Client: The target is riboflavin synthase: MFTGIVEAIGRVVDIRPRLKEKGLRMMVEAPFYFKEDVGSGQSIAVNGTCLTVTEWKDHCFLTDISPETLDKTYFDQLSKGAGVNLERAMKFSDRVNGHWVTGHVDGIGKILKIESQGEFSKFIFEFKKEWMKYIVKKGSIAIDGISLTVNECMENQVEVMIIPETLQKTTLGQKKVGESVQVELDIIGKYVEKYIRP

The starting nanobody, numbered sequentially like the target, is: EVQLVESGGGLVQAGGSLRLSCAASGFTISDFRVDWYRQAPGKQRVVVASILIAGFASYSNSVKGRFTISRDNAKNTVYLQMNSLKPEDTAVYYCAAVQQGLFTDERLDYWGQGTQVTVSS

Computed backbone of the complex, before any changes:
């Protein structure tokens, strides 16, 4: 379980097919203090995807990415050297400064537009039409592991306003129009929709 | 020939500032993660600041908010700006350039010789 408050930008050191099994194996450079807190068998969110640490090599961690996870993410499109958003899994006493983020990505969205508005940036995303029933104005959404508030939503588009700190401390500040993002819909929205439409 | 050379250490009063430099020759510093370590007398060497290849900086809790690591690719140099220095910051400071091998135990480490920082009361 995560909060959607990105702690660091890591780097993909390498990513390749697993030798004897389906899926990918990825090596990620992380801040030096991550390994002091996160052991093998514990989780780190990478661009909002909950991945299990299999091994540490110095300040880099190794993780396996299942075919099911690859089907919902853009990890198979990442290359060596790519920046990735990192967040350690929550402890019982941690504050939820964002929202409840499971680390189970629902799929890929696309950046349609980026506009400057003073110090803020407006991002407009194109999402799958079937996701829009889970998205409400002023609700929460996780994009590349970043907890964001929905400013506007209509048809298959979602608008968010991004503060300068988020642009500086996440990969979102490096994204361009036409690039993909990983999207997790608010789990509260999923349960409400299921309950209302039995 | 590959070298890392630290400079900028010295004696400073508590509350003062120092800027350490870690200059690389024989290799491109931006291809490496660069760590600043310190070793106080009778203590083990510990990491206090790190700058990732991607440029993200991280700090130990003991120096966060007071120290700033930065990289100047044109000068092939990494800096450690140390502000609001305390007597407990007294140590030999080392920079290390590290490149982890791909899916192996191989690791390429270059180390400087260290620079003394002494913070007086």
């Amino acid at each position: 379980m995560f909060t959607g408050i990105v702690e660091a930008i890591g780097r993909v050191v390498d990513i390749r097919p697993r030798l004897k099994e389906k899926g990918l194996r990825m090596m990620v450079e992380a801040p030096f203090y991550f390994k002091e807190d996160v052991g093998s068998g514990q989780s780190i969110a990478v661009n909002g995807t909950c991945l299990t640490v299999t091994e540490w090599k110095d300040h880099c961690f190794l993780t396996d990415i299942s075919p099911e996870t690859l089907d919902k993410t853009y990890f198979d499109q990442l290359s060596k050297g790519a920046g990735v958003n990192l967040e350690r899994a929550m402890k019982f006493s941690d504050r939820v400064n964002g929202h409840w983020v499971t680390g189970h990505v629902d799929g890929i969205g696309k950046i349609l537009k980026i506009e400057s508005q003073g110090e803020f940036s407006k991002f407009i995303f194109e999402f799958k039409k079937e996701w829009m029933k889970y998205i409400v104005k002023k609700g929460s959404i996780a994009i590349d592991g970043i907890s964001l508030t929905v400013n506007e939503c209509m048809e298959n588009q979602v608008e968010v306003m991004i503060i300068p700190e988020t642009l500086q401390k996440t990969t979102l500040g490096q994204k361009k129009v036409g690039e993909s993002v990983q999207v997790e819909l608010d789990i509260i929205g999923k349960y409400v929709e299921k309950y209302i439409r039995p | 020939e590959v070298q890392l050379v630290e400079s900028g250490g010295g004696l400073v009063q508590a509350g003062g500032s120092l800027r350490l430099s870690c200059a690389a020759s024989g290799f491109t510093i931006s291809d490496f993660r660069v760590d600043w370590y310190r070793q106080a007398p009778g203590k083990q060497r510990v990491v206090v600041a790190s700058i990732l290849i991607a440029g993200f900086a991280s700090y130990s809790n003991s120096v966060k908010g007071r120290f700033t690591i930065s990289r100047d690719n044109a000068k092939n140099t990494v800096y450690l700006q140390m502000n609001s220095l305390k007597p407990e910051d007294t140590a030999v400071y080392y920079c290390a350039a590290v490149q982890q091998g791909l899916f192996t135990d191989e690791r390429l480490d270059y180390w400087g010789q260290g620079t003394q920082v002494t913070v007086s009361s």

Consultant: All structures and binding effects here are computed predictions, not experimental findings.

Client: What do S50E and A57P do in the binder's CDR2?

Consultant: This variant scores above the starting design and becomes the incumbent. Like the serine, E50 rests against target F32, but its longer, acidic side chain also hydrogen-bonds to that residue's backbone and to target H59. Position 57 makes no lasting contact either way. The glutamate looks the likelier contributor, though the mutations are not separated.

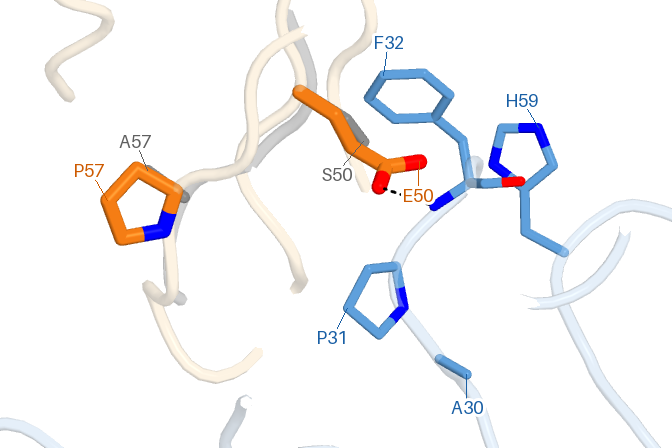
S50E and A57P near target A30, P31, F32 and H59, with old side chains gray, new ones orange and target residues blue. These views use one predicted model apiece and draw its polar contacts as dashes; a bond that most other predictions lack is treated as absent in the text.

Client: What about L52V on top of that?

Consultant: It scores far below the incumbent. Binder L52 lies along target E29, A30 and P31, whereas the valine variant cannot be placed reliably. A shorter side chain may fail to reach that stretch.

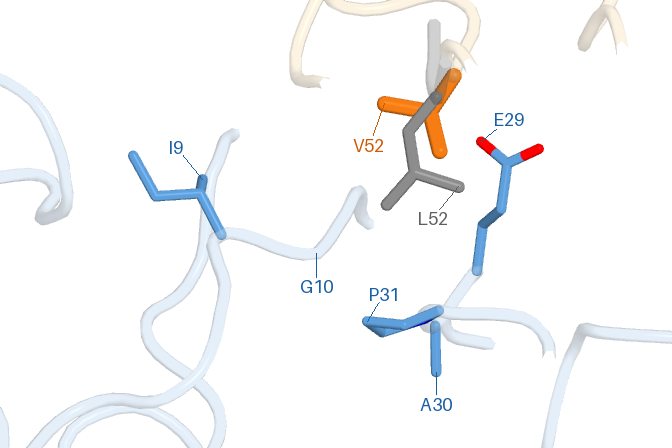
L52V beside target E29, A30 and P31.

Client: And I53L, A54S and Q100P together?

Consultant: They score above the incumbent, and all three carry forward. Binder L53 keeps isoleucine's contacts with target R11 and E29 and adds a backbone hydrogen bond to R11. Where alanine only grazes target I9 and G10, S54 settles against both, its hydroxyl bonding to the I9 backbone. In CDR3, P100 trades target M27 for V13 while keeping C60, and binder L102 gains a backbone hydrogen bond to target K57. Any of these could contribute.

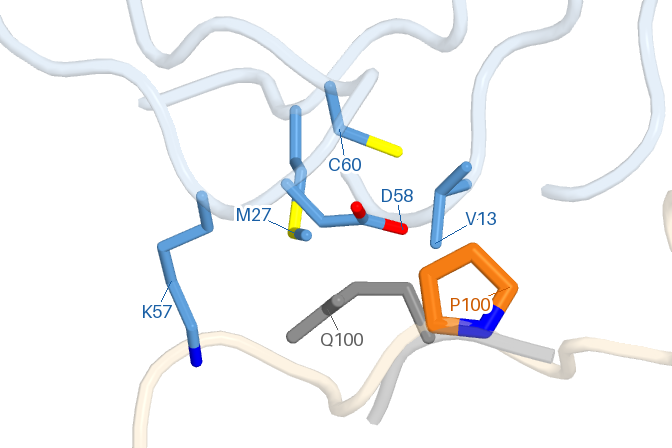
Q100P among target V13, M27, K57 and C60.

Client: How does L52K fare?

Consultant: Far below the incumbent. Leucine's contacts with target E29, A30 and P31 give way to an uncertain binding mode. Lysine could in principle pair with E29, but burying its charge beside alanine and proline probably costs more.

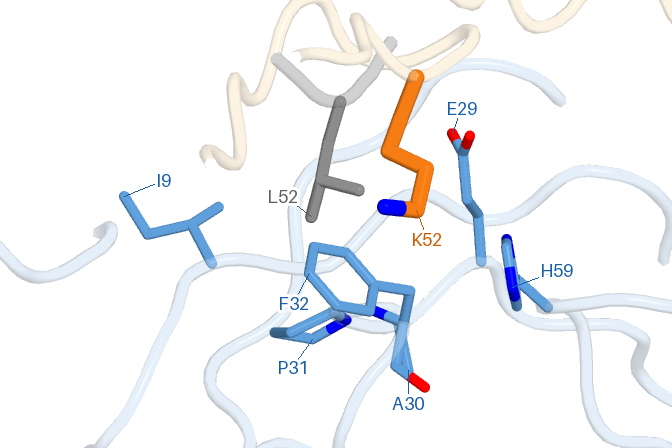
L52K with target E29, A30, P31 and F32.

Client: Suppose D35Y, L52R and S54W come together.

Consultant: That combination scores far below the incumbent, with no dependable placement. In the incumbent, binder D35 just brushes target H59, L52 covers target E29 to P31, and S54 bonds to the target I9 backbone. All three replacements are bulkier, so crowding is plausible. The earlier losses at position 52 make arginine a suspect without isolating it.

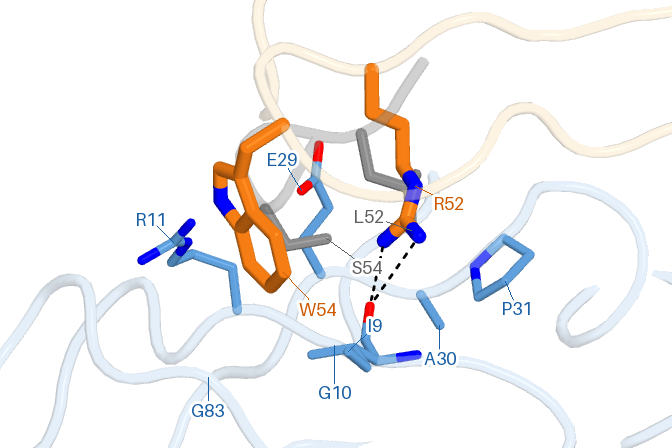
L52R and S54W near target I9, G10, E29 and P31.

Client: What happens with S58V?

Consultant: Valine scores above serine, giving a new incumbent. Binder S58 touches only target F32, while V58 reaches P31, F32 and Y33, although binder E50 loses a contact with P31. A branched, nonpolar side chain seems better matched to those rings than a small hydroxyl.

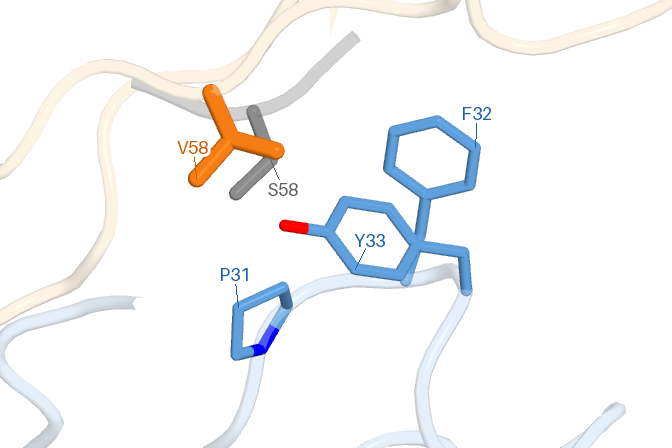
S58V against target P31, F32 and Y33.

Client: And E50L?

Consultant: This one scores far below the incumbent. Binder E50 both touches target F32 and hydrogen-bonds to its backbone; with leucine, no trustworthy complex emerges. Leucine's side chain cannot accept that bond, which suggests nonpolar contact alone is insufficient for a residue of this size here.

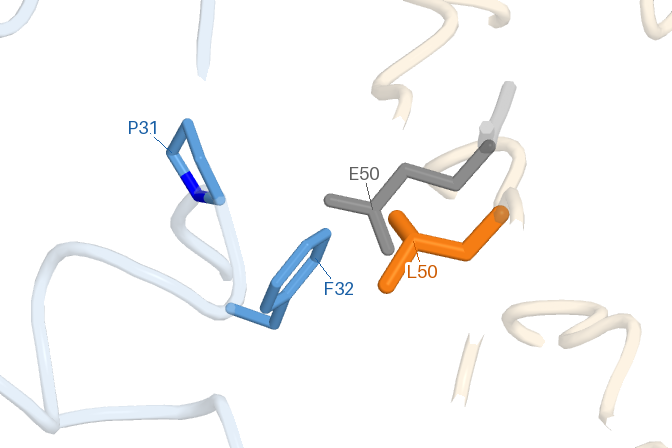
E50L beside target P31 and F32.

Client: What of R33Y in CDR1, with L102W and F103Q in CDR3?

Consultant: The variant scores far below the incumbent and docks differently. Beforehand, binder R33 forms a salt bridge with target E29 and a hydrogen bond with H59, while binder L102 and F103 bond through their backbones to target K57. Afterwards, the tyrosine lies against target D14 and R16, the tryptophan meets a patch including I15, P17 and L24, and the glutamine bonds to the L78 backbone. These new contacts apparently do not make up for the old arrangement.

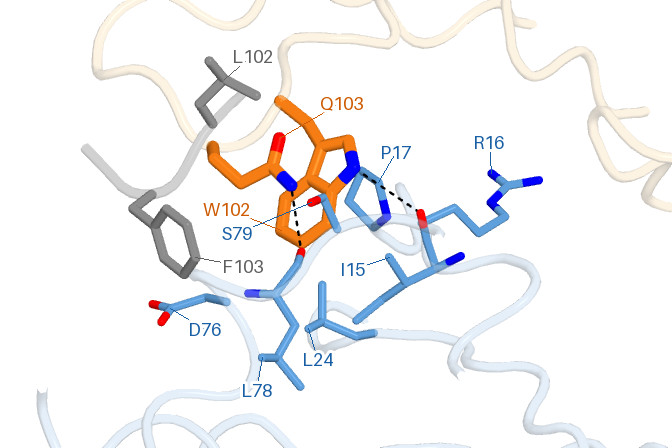
L102W and F103Q near target I15, P17, L24 and L78, with the old binder laid onto the new pose.

Client: How about L52I, F56L and D105L?

Consultant: Together they score far below the incumbent, and the binder's position becomes uncertain. Isoleucine moves the branch point of the side chain facing target E29 to P31. F56L removes an aromatic ring lying across target E7, A8, I9 and K169, while binder D105 has only a glancing contact with target K57 to lose. Poorer shape fit in CDR2 is plausible, but the blame cannot be divided.

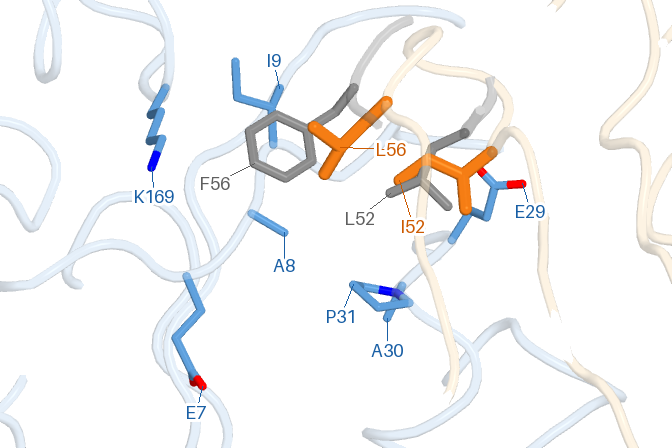
L52I and F56L with target E7, I9, E29, P31 and K169.

Client: What does L53R do?

Consultant: It scores far below the incumbent. Arginine keeps leucine's backbone hydrogen bond to target E29 and still touches target R11, but loses the backbone bond to R11. It also brings two positive charges together, so repulsion is a likely cause.

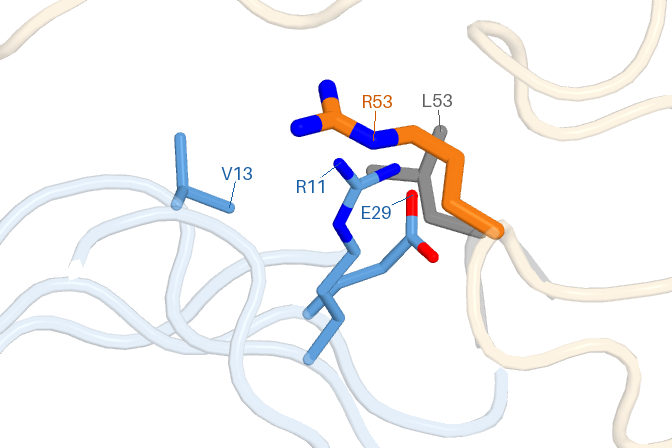
L53R near target R11, V13 and E29.

Client: And F103E?

Consultant: That scores above the incumbent and is kept. Binder F103 spreads over target D14, R16, R25, M26, M27 and L62, with a backbone bond to K57, yet E103 holds no steady contact. Binder L102 does gain target M27, but the contacts do not really explain the improvement.

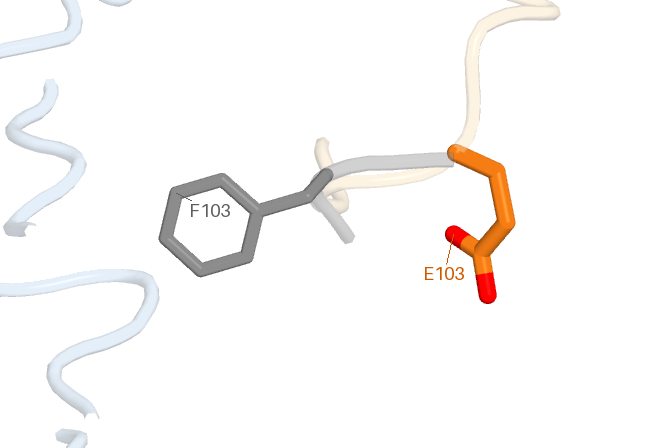
F103E with the old binder laid onto the new pose and no target residue close enough to draw.

Client: What comes of F56Y with V58S?

Consultant: The pair scores below the incumbent. Binder Y56 keeps target A8, I9 and K169 and hydrogen-bonds to the E7 backbone. Binder S58 retains target F32 but gives up P31 and Y33, even as binder E50 and S60 pick up P31 and F32 respectively. Undoing the earlier valine gain may explain the drop; tyrosine's own effect is unknown.

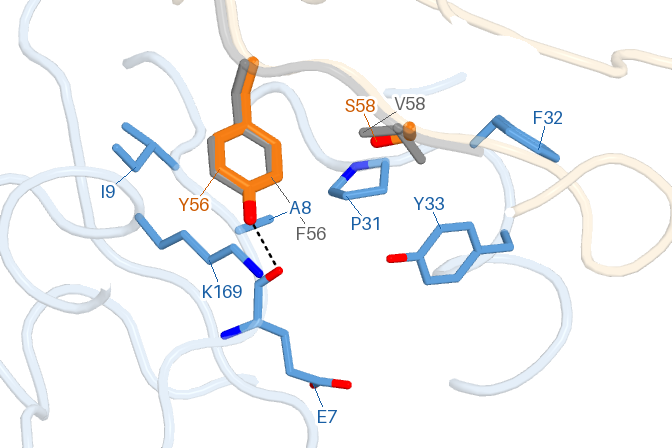
F56Y and V58S among target E7, I9, P31, F32 and Y33.

Client: Does L108I matter?

Consultant: It scores about level with the incumbent, so leucine stays. Neither side chain engages the target steadily at this CDR3 position, which fits the lack of change.

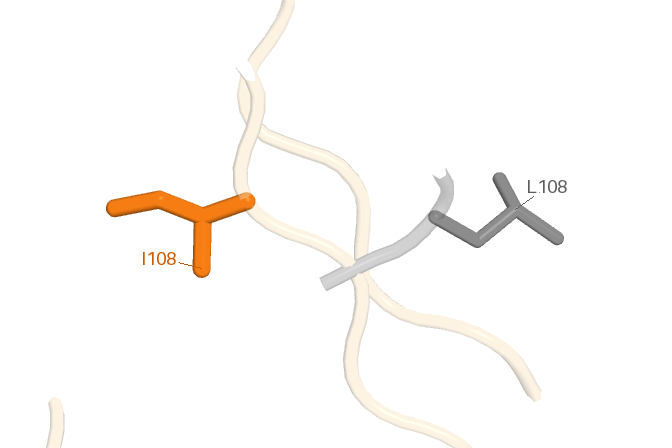
L108I with the old binder laid onto the new pose and no target residue within drawing range.

Client: What about E50R plus E106D?

Consultant: They score far below the incumbent, and the binder shifts. R50 still bonds to target H59 but abandons F32 and forms a salt bridge with target D58. Unlike the uninvolved E106, binder D106 pairs with target R16 while approaching the like-charged D14. Binder S54 gains bonds to target E29, but binder R33 loses its E29 salt bridge and H59 hydrogen bond. The charge reversal may be rearranging this polar network, though it is not tested alone.

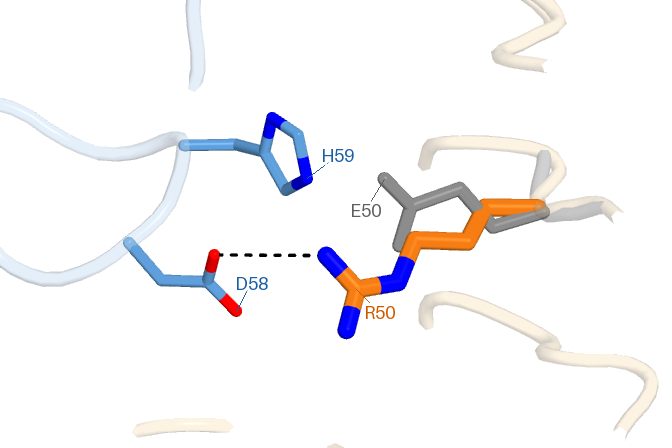
E50R near target D58 and H59, with the old binder laid onto the new pose.

Client: And L52F?

Consultant: Phenylalanine scores far below the incumbent's leucine. It keeps target E29 and A30 but loses P31, and neighboring binder L53 loses its backbone bonds to target R11 and E29. The ring probably pushes the loop out of place. With the other replacements, this suggests the site depends on leucine's shape as well as its hydrophobicity.

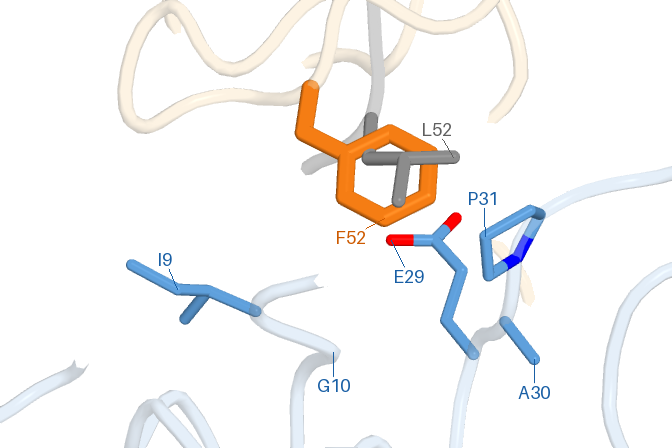
L52F beside target I9, E29, A30 and P31.

Client: How do Y59T and G101M compare?

Consultant: They score below the incumbent. Binder position 59 only skims target F32 and Y33 either way, and M101 loses glycine's faint contact with target V13 and M27. Binder E103 now pairs with target R16 but sits near the negative D14. Losing glycine's flexibility may reshape CDR3, though these contacts give no clear cause.

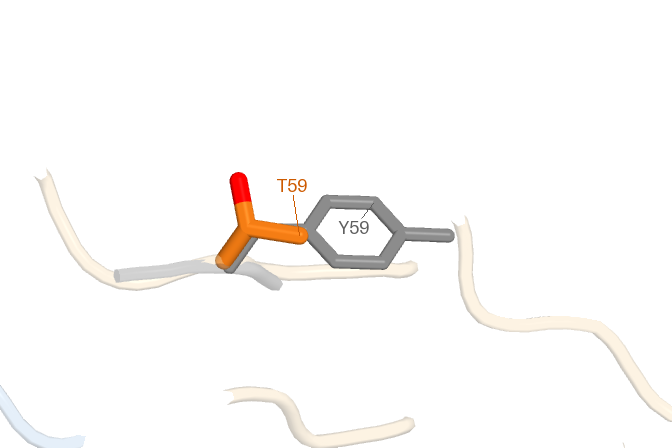
Y59T, with no target residue near enough to draw.

Client: What does L102V give?

Consultant: A variant that scores below the incumbent. Binder L102 nestles against target R16, M27 and L62 and makes a backbone bond to K57. Valine maintains none of this, and binder P100 loses target C60. Leucine's extra reach seems to help seat the loop.

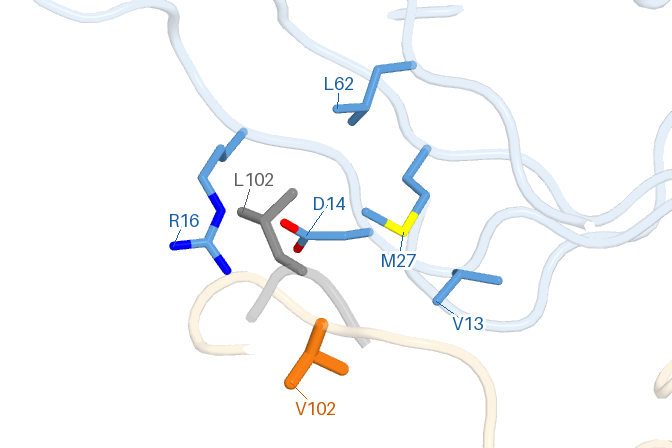
L102V near target R16, M27 and L62.

Client: Which design comes out best overall?

Consultant: The one carrying S50E, I53L, A54S, A57P, S58V, Q100P and F103E. It scores far above the start, and its interface is predicted with confidence: EVQLVESGGGLVQAGGSLRLSCAASGFTISDFRVDWYRQAPGKQRVVVAEILLSGFPVYSNSVKGRFTISRDNAKNTVYLQMNSLKPEDTAVYYCAAVQPGLETDERLDYWGQGTQVTVSS

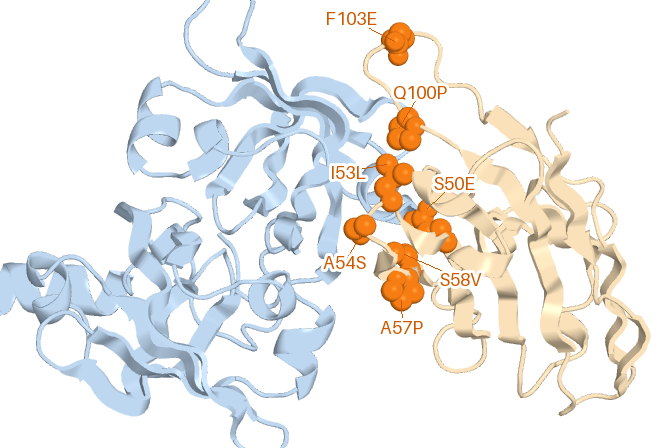
The whole final complex, with the target pale blue, the binder pale orange and side chains that differ from the start as orange spheres.

Client: So what does this target want from a binder?

Consultant: The predictions favor a closely fitted CDR2. That means leucine at 52 against target E29 to P31, and glutamate at 50 bonding to the target F32 backbone and H59. Valine at 58 covers target P31 to Y33, with framework V47 also touching F32. Binder L53 and S54 supply hydrogen bonds along target I9, R11 and E29, and aromatic F56 covers target E7 to I9, though their individual worth is less certain.

Outside CDR2, the favored model has binder R33 pairing its positive charge with target E29 and D58, P100 against target V13 and C60, and leucine at 102 reaching target M27 and L62. Position 103 needs no aromatic ring.

The predictions argue against changing size or charge at binder position 52, putting leucine or probably arginine at 50, placing a positive charge at 53 beside target R11, and shortening the side chain at 102.